Nanobody variants against a DUF305 domain-containing protein

Sequence of the target, a DUF305 domain-containing protein: MKRALAALVLLGAVAQAQTGHAGHSVGSVSTGVSMPAMSKQMVSALGPLRGRAFDIKFAQLMMDHHQMALDMAGQELSSGKNAQVRAAAKKVVAAQQQEIALMTGWLRKWTGKVYVPQTLPMVLTGTVNTDRWFLTEMLPHHQGAVDMSKLAAGRSGSSEVKKLALSIIRSQTAEMNTYRQLLKTVK

Starting nanobody: EVQLLESGGGEVQPGGSLRLSCAASGFTFFTSPMSWYRQAPGKQREWVSTISSNGITFYAESVKGRFTISRDNAKNTLYLQMSSLRAEDTAVYYCAKRRPGYGVVDEDGVDYWGQGTLVTVKP

This is the structural model for those sequences.
């Protein structure tokens, strides 16, 4: 790689929390970064990259992005009440843990380094219904993963990355359709 | 001032257990990813384990299944529970505050180091 890997753009949420005040959010944790904004930043960071540089940044950003989904699914499994929404969360955990493990292995192979997904703060304002919160927030999250994955066909230097990207597009689009249907009936 | 104060090192028999602690001060602990590193005599310092601010844990392959990293955000304390200890685990163990946004576990991602605590596994 000709350039050092850029710091993950999404860590602005941690920096914002640190610059706000140590105790300013005693009753709440807010990052100020919405799910669509984070996904747009990730897509923008990938856009100019090609070949192995694309593959490395894609795996790093997608692992971070997946970790957000795991954190959201964890909250649903902890506090959610609707059986179908909880089943959707279990599916997210199973699939995305496997994909994180796969990308971890690629990064070790390509770079000789271990990459650990960054924990990204989530915006939890305005909802007391965990089931509806999960469905509502996971929709823009999944769209972000799909948008990132669509970049791989023309940019990736790896058939394995392209295969994973197609799998993500297919599976997460299907999940988004499921979430939209559930939102019609979950109270 | 950032301080990371390790404790709990000592001598143990092979197969034994030991719990390391790291008292942290001078930064916002609950938002910081934290790690353990170790340096065996004559070797480069190596990553052992990382815990995210949300409590998600990651381990080097050499310690997976034997070591458990944890944190207590109310006490600003990081822990490493070590079990099934082997001679190759003999090292100085360092608590480390990770640089936010740096996912590679090399030393470039460490903002601050503790002074270290020695763990010796007897032959």

All structures and binding outcomes here are computed predictions, and none has been tested by experiment.

1. What happens when the binder takes Asn54 to Lys in CDR2 and Gly101 to Val in CDR3? Asn54 hydrogen-bonds to target Asp71, and Gly101 grazes target Gln118.

Prediction: This mutant is expected to be a far weaker binder than the starting design, which remains the incumbent. No reliable binding arrangement emerges. Lysine may fit poorly beside Asp71, or valine may restrict the CDR3 backbone, but the two effects cannot be separated.

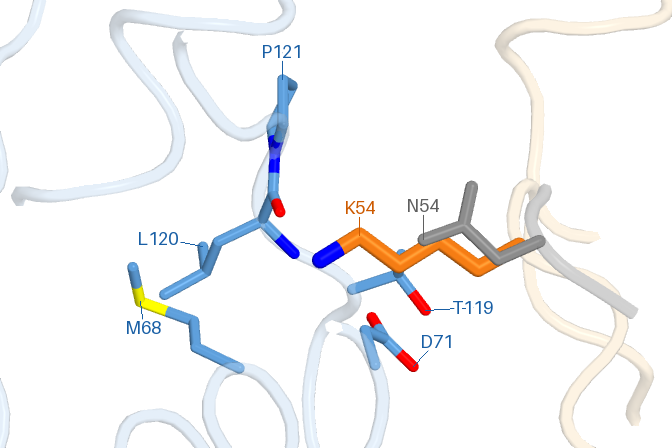
Asn54 to Lys, overlaid on the earlier pose, with the old side chain gray, the new one orange and target residues, including Asp71 and Thr119, blue. These views use one predicted model apiece and draw its polar contacts as dashes; some don't hold up in repeat predictions, and the text doesn't count them.

2. What if binder Asp106, which forms a salt bridge from CDR3 to target Lys113, changes to Tyr?

Prediction: A much weaker binder is expected, and the incumbent stays. The mutant cannot be placed on the target with confidence. Tyrosine is bulky and uncharged, so losing the charge pair is a likely cause.

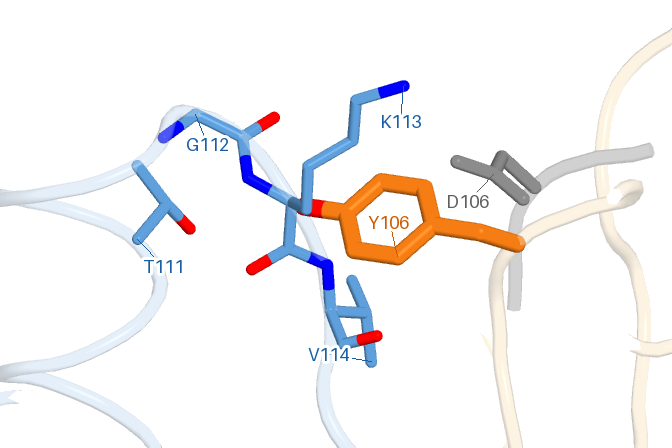
Asp106 to Tyr, overlaid on the earlier pose near target Lys113 and Val114.

3. How does the binder respond to Phe58 to Arg in CDR2, where the phenyl ring rests against target Val116 and Pro117?

Prediction: The mutant is expected to be a stronger binder and becomes the incumbent. Arg58 lies against target Val114 and Val116, and the nanobody shifts. Binder Thr31 now meets target Leu120, while binder Ser53 and Asn54 hydrogen-bond to target Thr119, the serine to its backbone. Binder Val105 loses its packing with target Val116. The gain may owe more to this repositioning than to arginine itself.

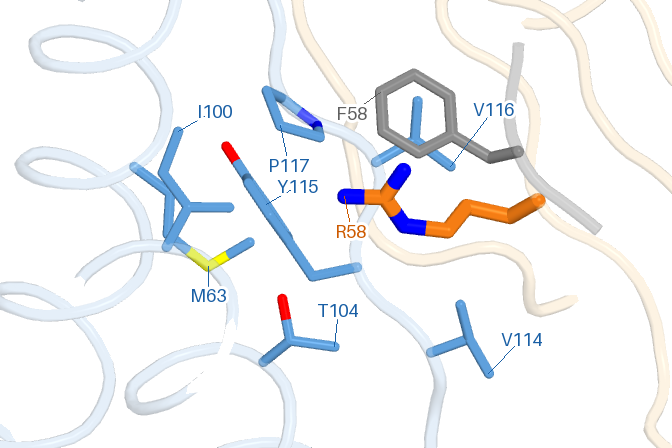
Phe58 to Arg, with target Val114, Tyr115, Val116 and Pro117.

4. What comes of pairing Asn54 to Arg with Ile56 to Asn in the binder's CDR2? Asn54 hydrogen-bonds to target Asp71 and Thr119, and Ile56 sits against target Gln67, Val116 and Pro117.

Prediction: The pair is expected to make a stronger binder, and both substitutions carry forward alongside Arg58. Arg54 forms a salt bridge with target Asp71, lies against Thr119 and Leu124, and hydrogen-bonds to the backbone of Leu120 and Met122. Asn56 hydrogen-bonds to target Gln67 and Asp71 and packs against Gln67. As the pose shifts, binder Trp47 gains contact with target Val116, and Arg58 with target Gln67 and Pro117, while binder Thr31, Thr50 and Ser53 lose contacts. Both new side chains plausibly suit this polar helical patch, and neither can take sole credit.

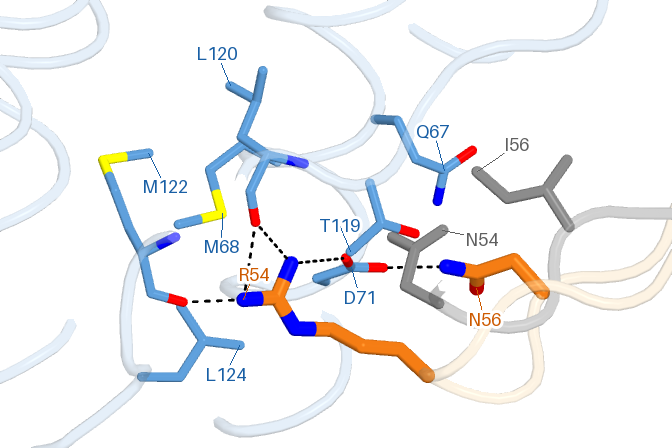
Asn54 to Arg and Ile56 to Asn, with target Gln67, Asp71, Thr119, Leu120, Met122 and Leu124.

5. What is the effect of Arg54 to Asn together with Arg99 to Asn in CDR3? Binder Arg54 links target Asp71 to the loop from Thr119 to Leu124, while binder Arg99 only brushes target Gln118.

Prediction: The mutant is expected to be a far weaker binder and is set aside. The complex is too uncertain to describe. Losing the reach of Arg54 probably hurts, though Arg99 could also help shape CDR3.

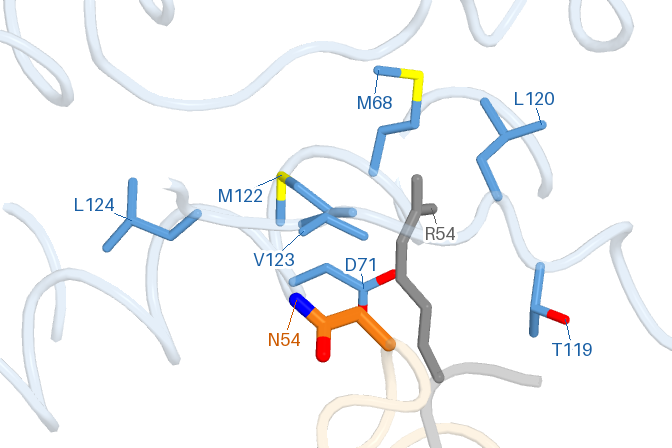
Arg54 to Asn, with target Asp71, Thr119, Leu120, Met122 and Leu124.

6. How do Arg58 to Tyr and Val105 to Met fare together? Binder Arg58 hydrogen-bonds to target Gln67 and touches Val116 and Pro117. In CDR3, Val105 pairs its backbone with target Val114 and nestles against Val114 and Val116.

Prediction: The incumbent holds, as a much weaker binder is expected. No dependable pose is found. The longer methionine may disturb the close backbone pairing, but tyrosine could contribute too.

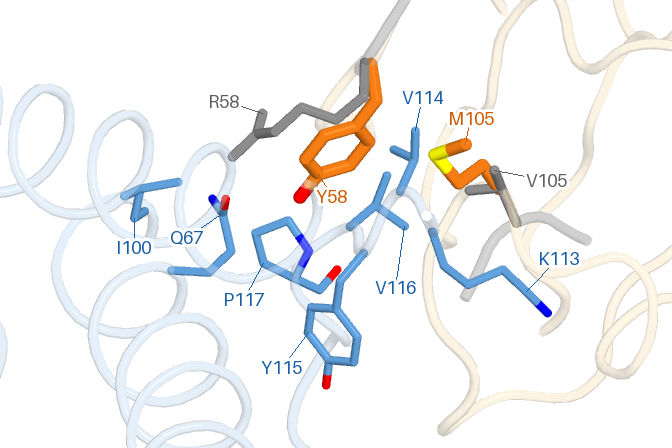
Arg58 to Tyr and Val105 to Met, overlaid on the earlier pose near target Gln67, Val114, Val116 and Pro117.

7. What if Ser53 to Tyr accompanies Arg54 to Asn in the binder's CDR2? Ser53 lightly touches target Thr119, and Arg54 holds target Asp71 and the nearby loop.

Prediction: This mutant is expected to be a weaker binder and is not kept. In a shifted pose, Tyr53 leans on target Thr119, and Asn54 makes only a hydrogen bond to Asp71. Binder Ser52 and Asn56 gain hydrogen bonds to Thr119, but Asn56 lets go of target Gln67. The new contacts apparently cannot replace the arginine's salt bridge and backbone bonds.

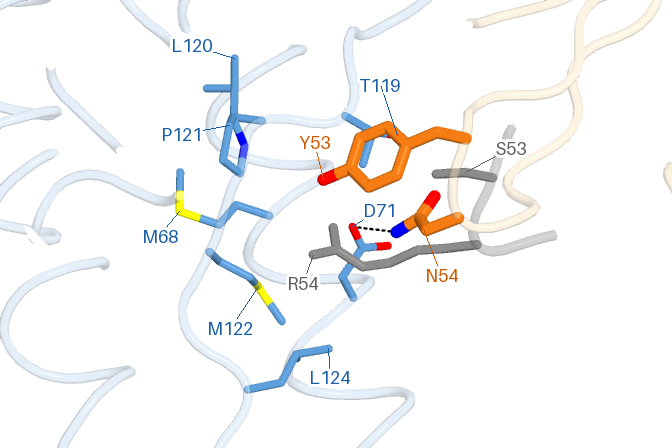
Ser53 to Tyr and Arg54 to Asn, with target Asp71, Thr119, Leu120 and Leu124.

8. What follows from Ser53 to Gly combined with Asp106 to Tyr? Binder Ser53 skims target Thr119, and binder Asp106 pairs with target Lys113.

Prediction: A far weaker binder is expected, leaving the incumbent in place. Its position on the target is unresolved. Asp106 to Tyr alone has a similar effect in mutant 2, so it may suffice here, and the glycine's role is unknown.

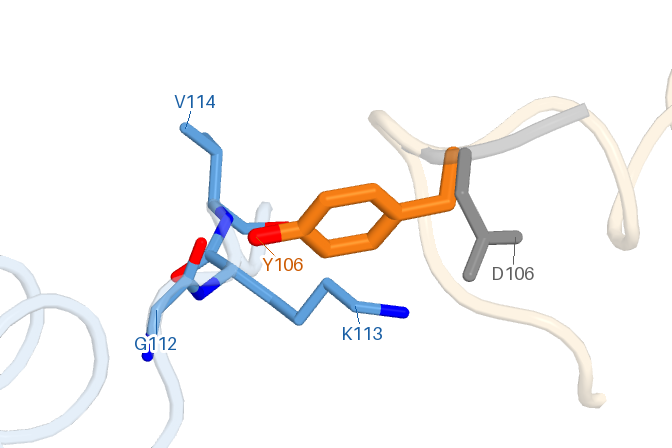
Asp106 to Tyr, overlaid on the earlier pose beside target Gly112, Lys113 and Val114.

9. What does Tyr102 to Val do in the binder's CDR3, where the tyrosine's backbone hydrogen-bonds to target Gln118?

Prediction: The mutant is expected to be a much weaker binder and is dropped. It has no trustworthy pose. The contacts do not explain this, since valine could make the same backbone bond. The aromatic side chain may support the loop's shape.

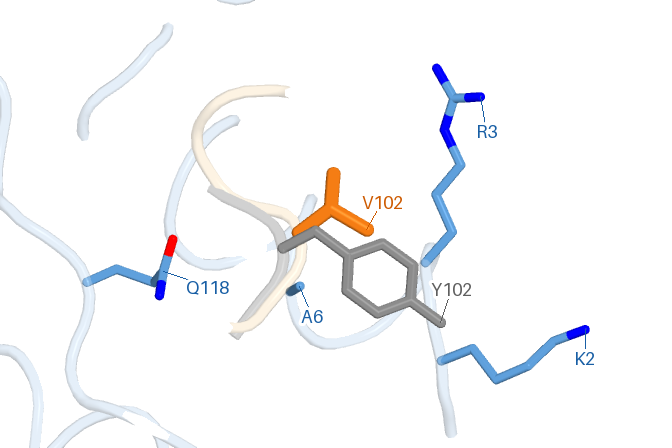
Tyr102 to Val, overlaid on the earlier pose near target Lys2, Arg3, Ala6 and Gln118.

10. What happens with Arg58 to Phe, now that the binder carries Arg54 and Asn56? Arg58 hydrogen-bonds to target Gln67 and lies against Val116 and Pro117.

Prediction: A stronger binder is expected, and this mutant becomes the incumbent. Phe58 covers target Val116 and Pro117, although both it and binder Asn56 now lack a hydrogen bond to Gln67. An aromatic ring plausibly suits this nonpolar patch. Since the opposite substitution is favored in mutant 3, the preference seems to depend on the neighboring CDR2 residues and the pose they set.

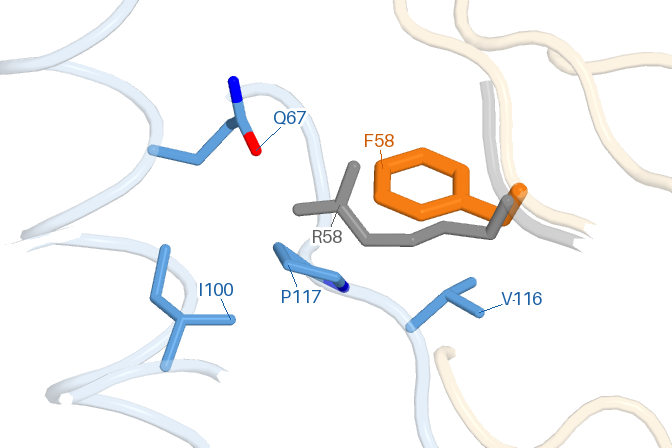
Arg58 to Phe, with target Gln67, Ile100, Val116 and Pro117.

11. How does Asp106 to Ser affect the binder, given the aspartate's salt bridge with target Lys113?

Prediction: It is expected to be a far weaker binder, so Asp106 stays. No convincing complex forms in the model. Small, polar serine fares as badly as bulky tyrosine, which points to the missing negative charge more than to crowding.

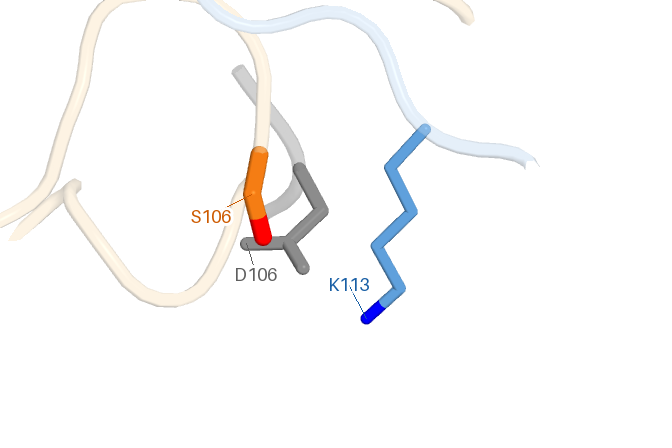
Asp106 to Ser, overlaid on the earlier pose beside target Lys113.

12. What about Val104 to Trp in the binder's CDR3, where valine rests against target Lys113?

Prediction: The incumbent stands, with the mutant expected to be a much weaker binder. Its placement is uncertain. Binder Gly103 and Val105 both bond to the target backbone, and a large indole between them may prevent that close approach.

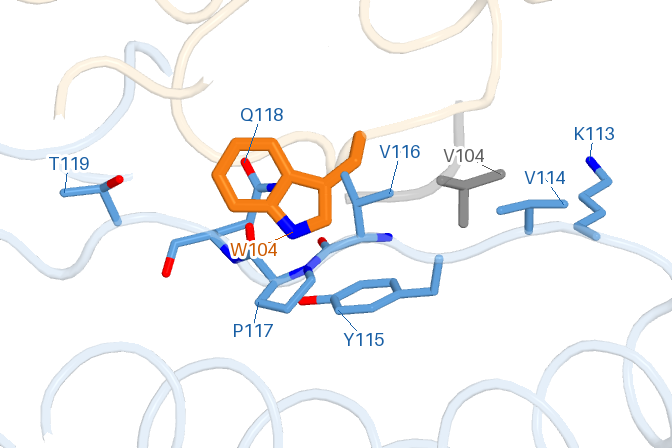
Val104 to Trp, overlaid on the earlier pose along target Lys113 through Thr119.

13. What results from Tyr102 to Gly, at the binder position whose backbone bonds to target Gln118?

Prediction: This mutant is expected to be a far weaker binder, and Tyr102 is retained. New contacts cannot be assigned reliably. Neither glycine nor valine stands in for tyrosine, suggesting that its ring has a role the backbone bond does not reveal.

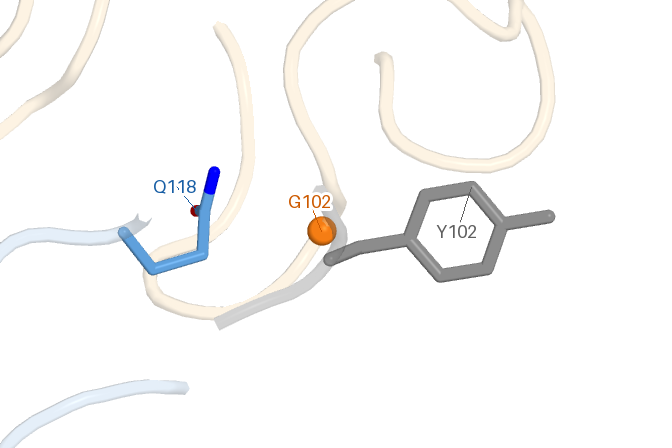
Tyr102 to Gly, overlaid on the earlier pose beside target Gln118.

14. How does the binder fare with Arg54 to Gly and Gly103 to Ile? Arg54 bridges target Asp71 and the loop around Leu120, while Gly103 in CDR3 bonds backbone to backbone with target Val116.

Prediction: A much weaker binder is expected, and neither substitution is kept. The model settles on no credible arrangement. Glycine removes the arginine's side-chain contacts, and isoleucine may crowd the paired backbones. Either could be enough.

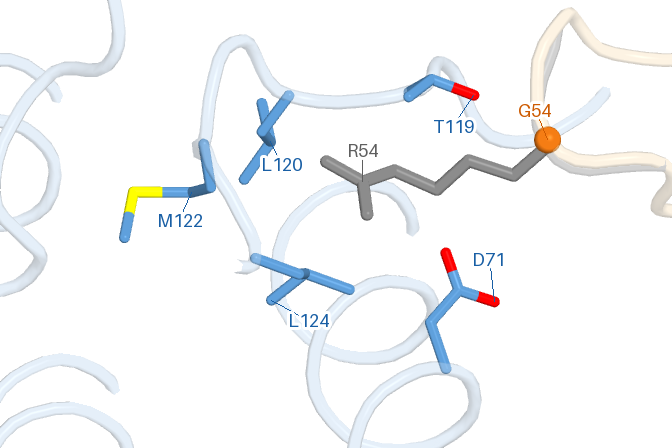
Arg54 to Gly, overlaid on the earlier pose near target Asp71, Thr119, Leu120, Met122 and Leu124.

15. What if binder Ser52, a CDR2 residue in marginal contact with target Thr119, changes to Asp?

Prediction: The result is expected to be a far weaker binder, and the incumbent is unchanged. No pose can be trusted. So slight a contact explains little, though a charge that sheds water without finding a partner could be costly.

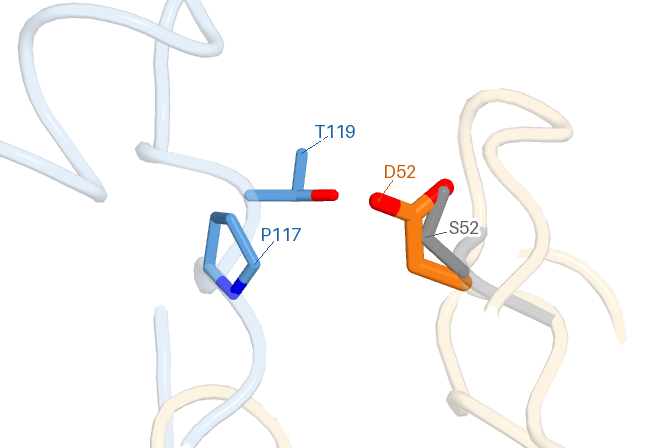
Ser52 to Asp, overlaid on the earlier pose near target Pro117 and Thr119.

16. What is the effect of Pro100 to Gly in the binder's CDR3, where proline just reaches target Gln118?

Prediction: Pro100 stays, because the mutant is expected to be a much weaker binder. Its binding geometry is unclear. Proline restricts the backbone and glycine frees it, so a looser loop seems a likelier cause than lost contact.

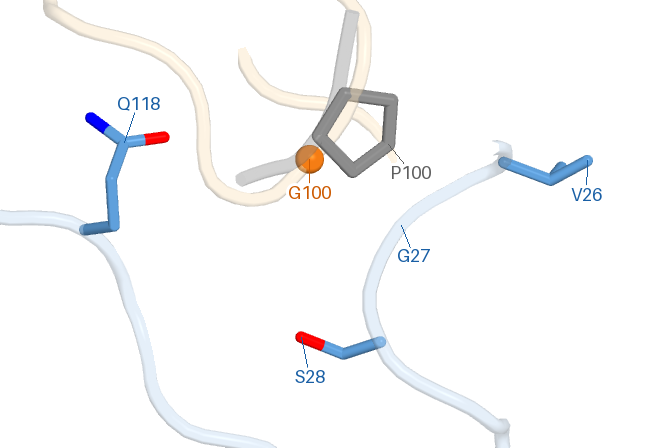
Pro100 to Gly, overlaid on the earlier pose near target Val26, Gly27, Ser28 and Gln118.

17. What do Phe58 to Val and Asp106 to Gln do together? Binder Phe58 covers target Val116 and Pro117, and binder Asp106 pairs with target Lys113.

Prediction: The mutant is expected to be a far weaker binder and does not replace the incumbent. It yields no reliable complex. Glutamine removes the charge, as the other substitutions at 106 do, and the smaller valine may also give up packing.

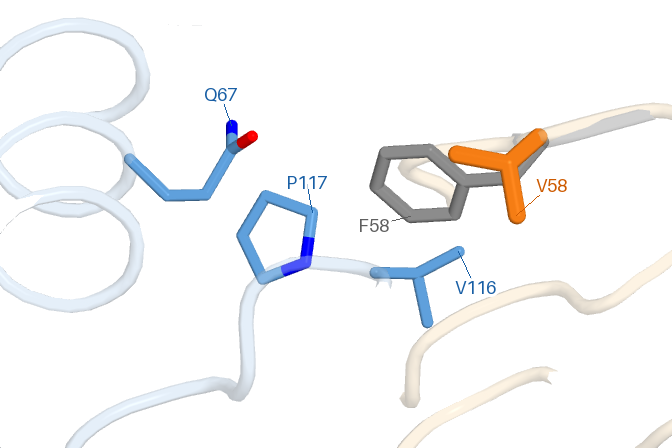
Phe58 to Val, overlaid on the earlier pose near target Gln67, Val116 and Pro117.

The best design overall is mutant 10, which differs from the start by Asn54 to Arg and Ile56 to Asn. It is expected to be a far stronger binder than the starting nanobody, and its interface is modelled with confidence.

Its sequence: EVQLLESGGGEVQPGGSLRLSCAASGFTFFTSPMSWYRQAPGKQREWVSTISSRGNTFYAESVKGRFTISRDNAKNTLYLQMSSLRAEDTAVYYCAKRRPGYGVVDEDGVDYWGQGTLVTVKP

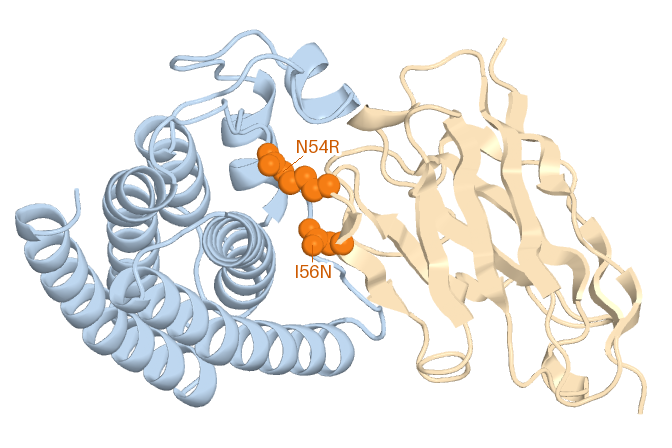
The whole final complex, with the target pale blue, the binder pale orange and the changed side chains, Arg54 and Asn56, as orange spheres.

The predictions favor a binder that holds the target's loop from Lys113 to Leu124 and reaches Asp71 on a helix. In CDR2, they favor arginine at 54, long enough to join that acid to the loop backbone, together with a polar asparagine at 56 that also bonds to Asp71. With this pair present, phenylalanine is preferred at 58, over target Val116 and Pro117. Framework Trp47 adds nonpolar packing against target Val114 and Val116.

In CDR3, the favored binder pairs the backbones of Gly103 and Val105 with target Val116 and Val114, and offers the backbones of Gly101 and Tyr102 to target Gln118. It meets target Lys113 with a compact valine at 104 and a negative charge at 106.

The predictions argue against neutralizing binder Asp106, putting tryptophan at 104 or aspartate at 52, and replacing Pro100 with glycine or Tyr102 with a small residue. Substitutions at binder positions 53, 99, 101, 103 and 105 appear only in unfavorable pairs, so their individual costs remain uncertain.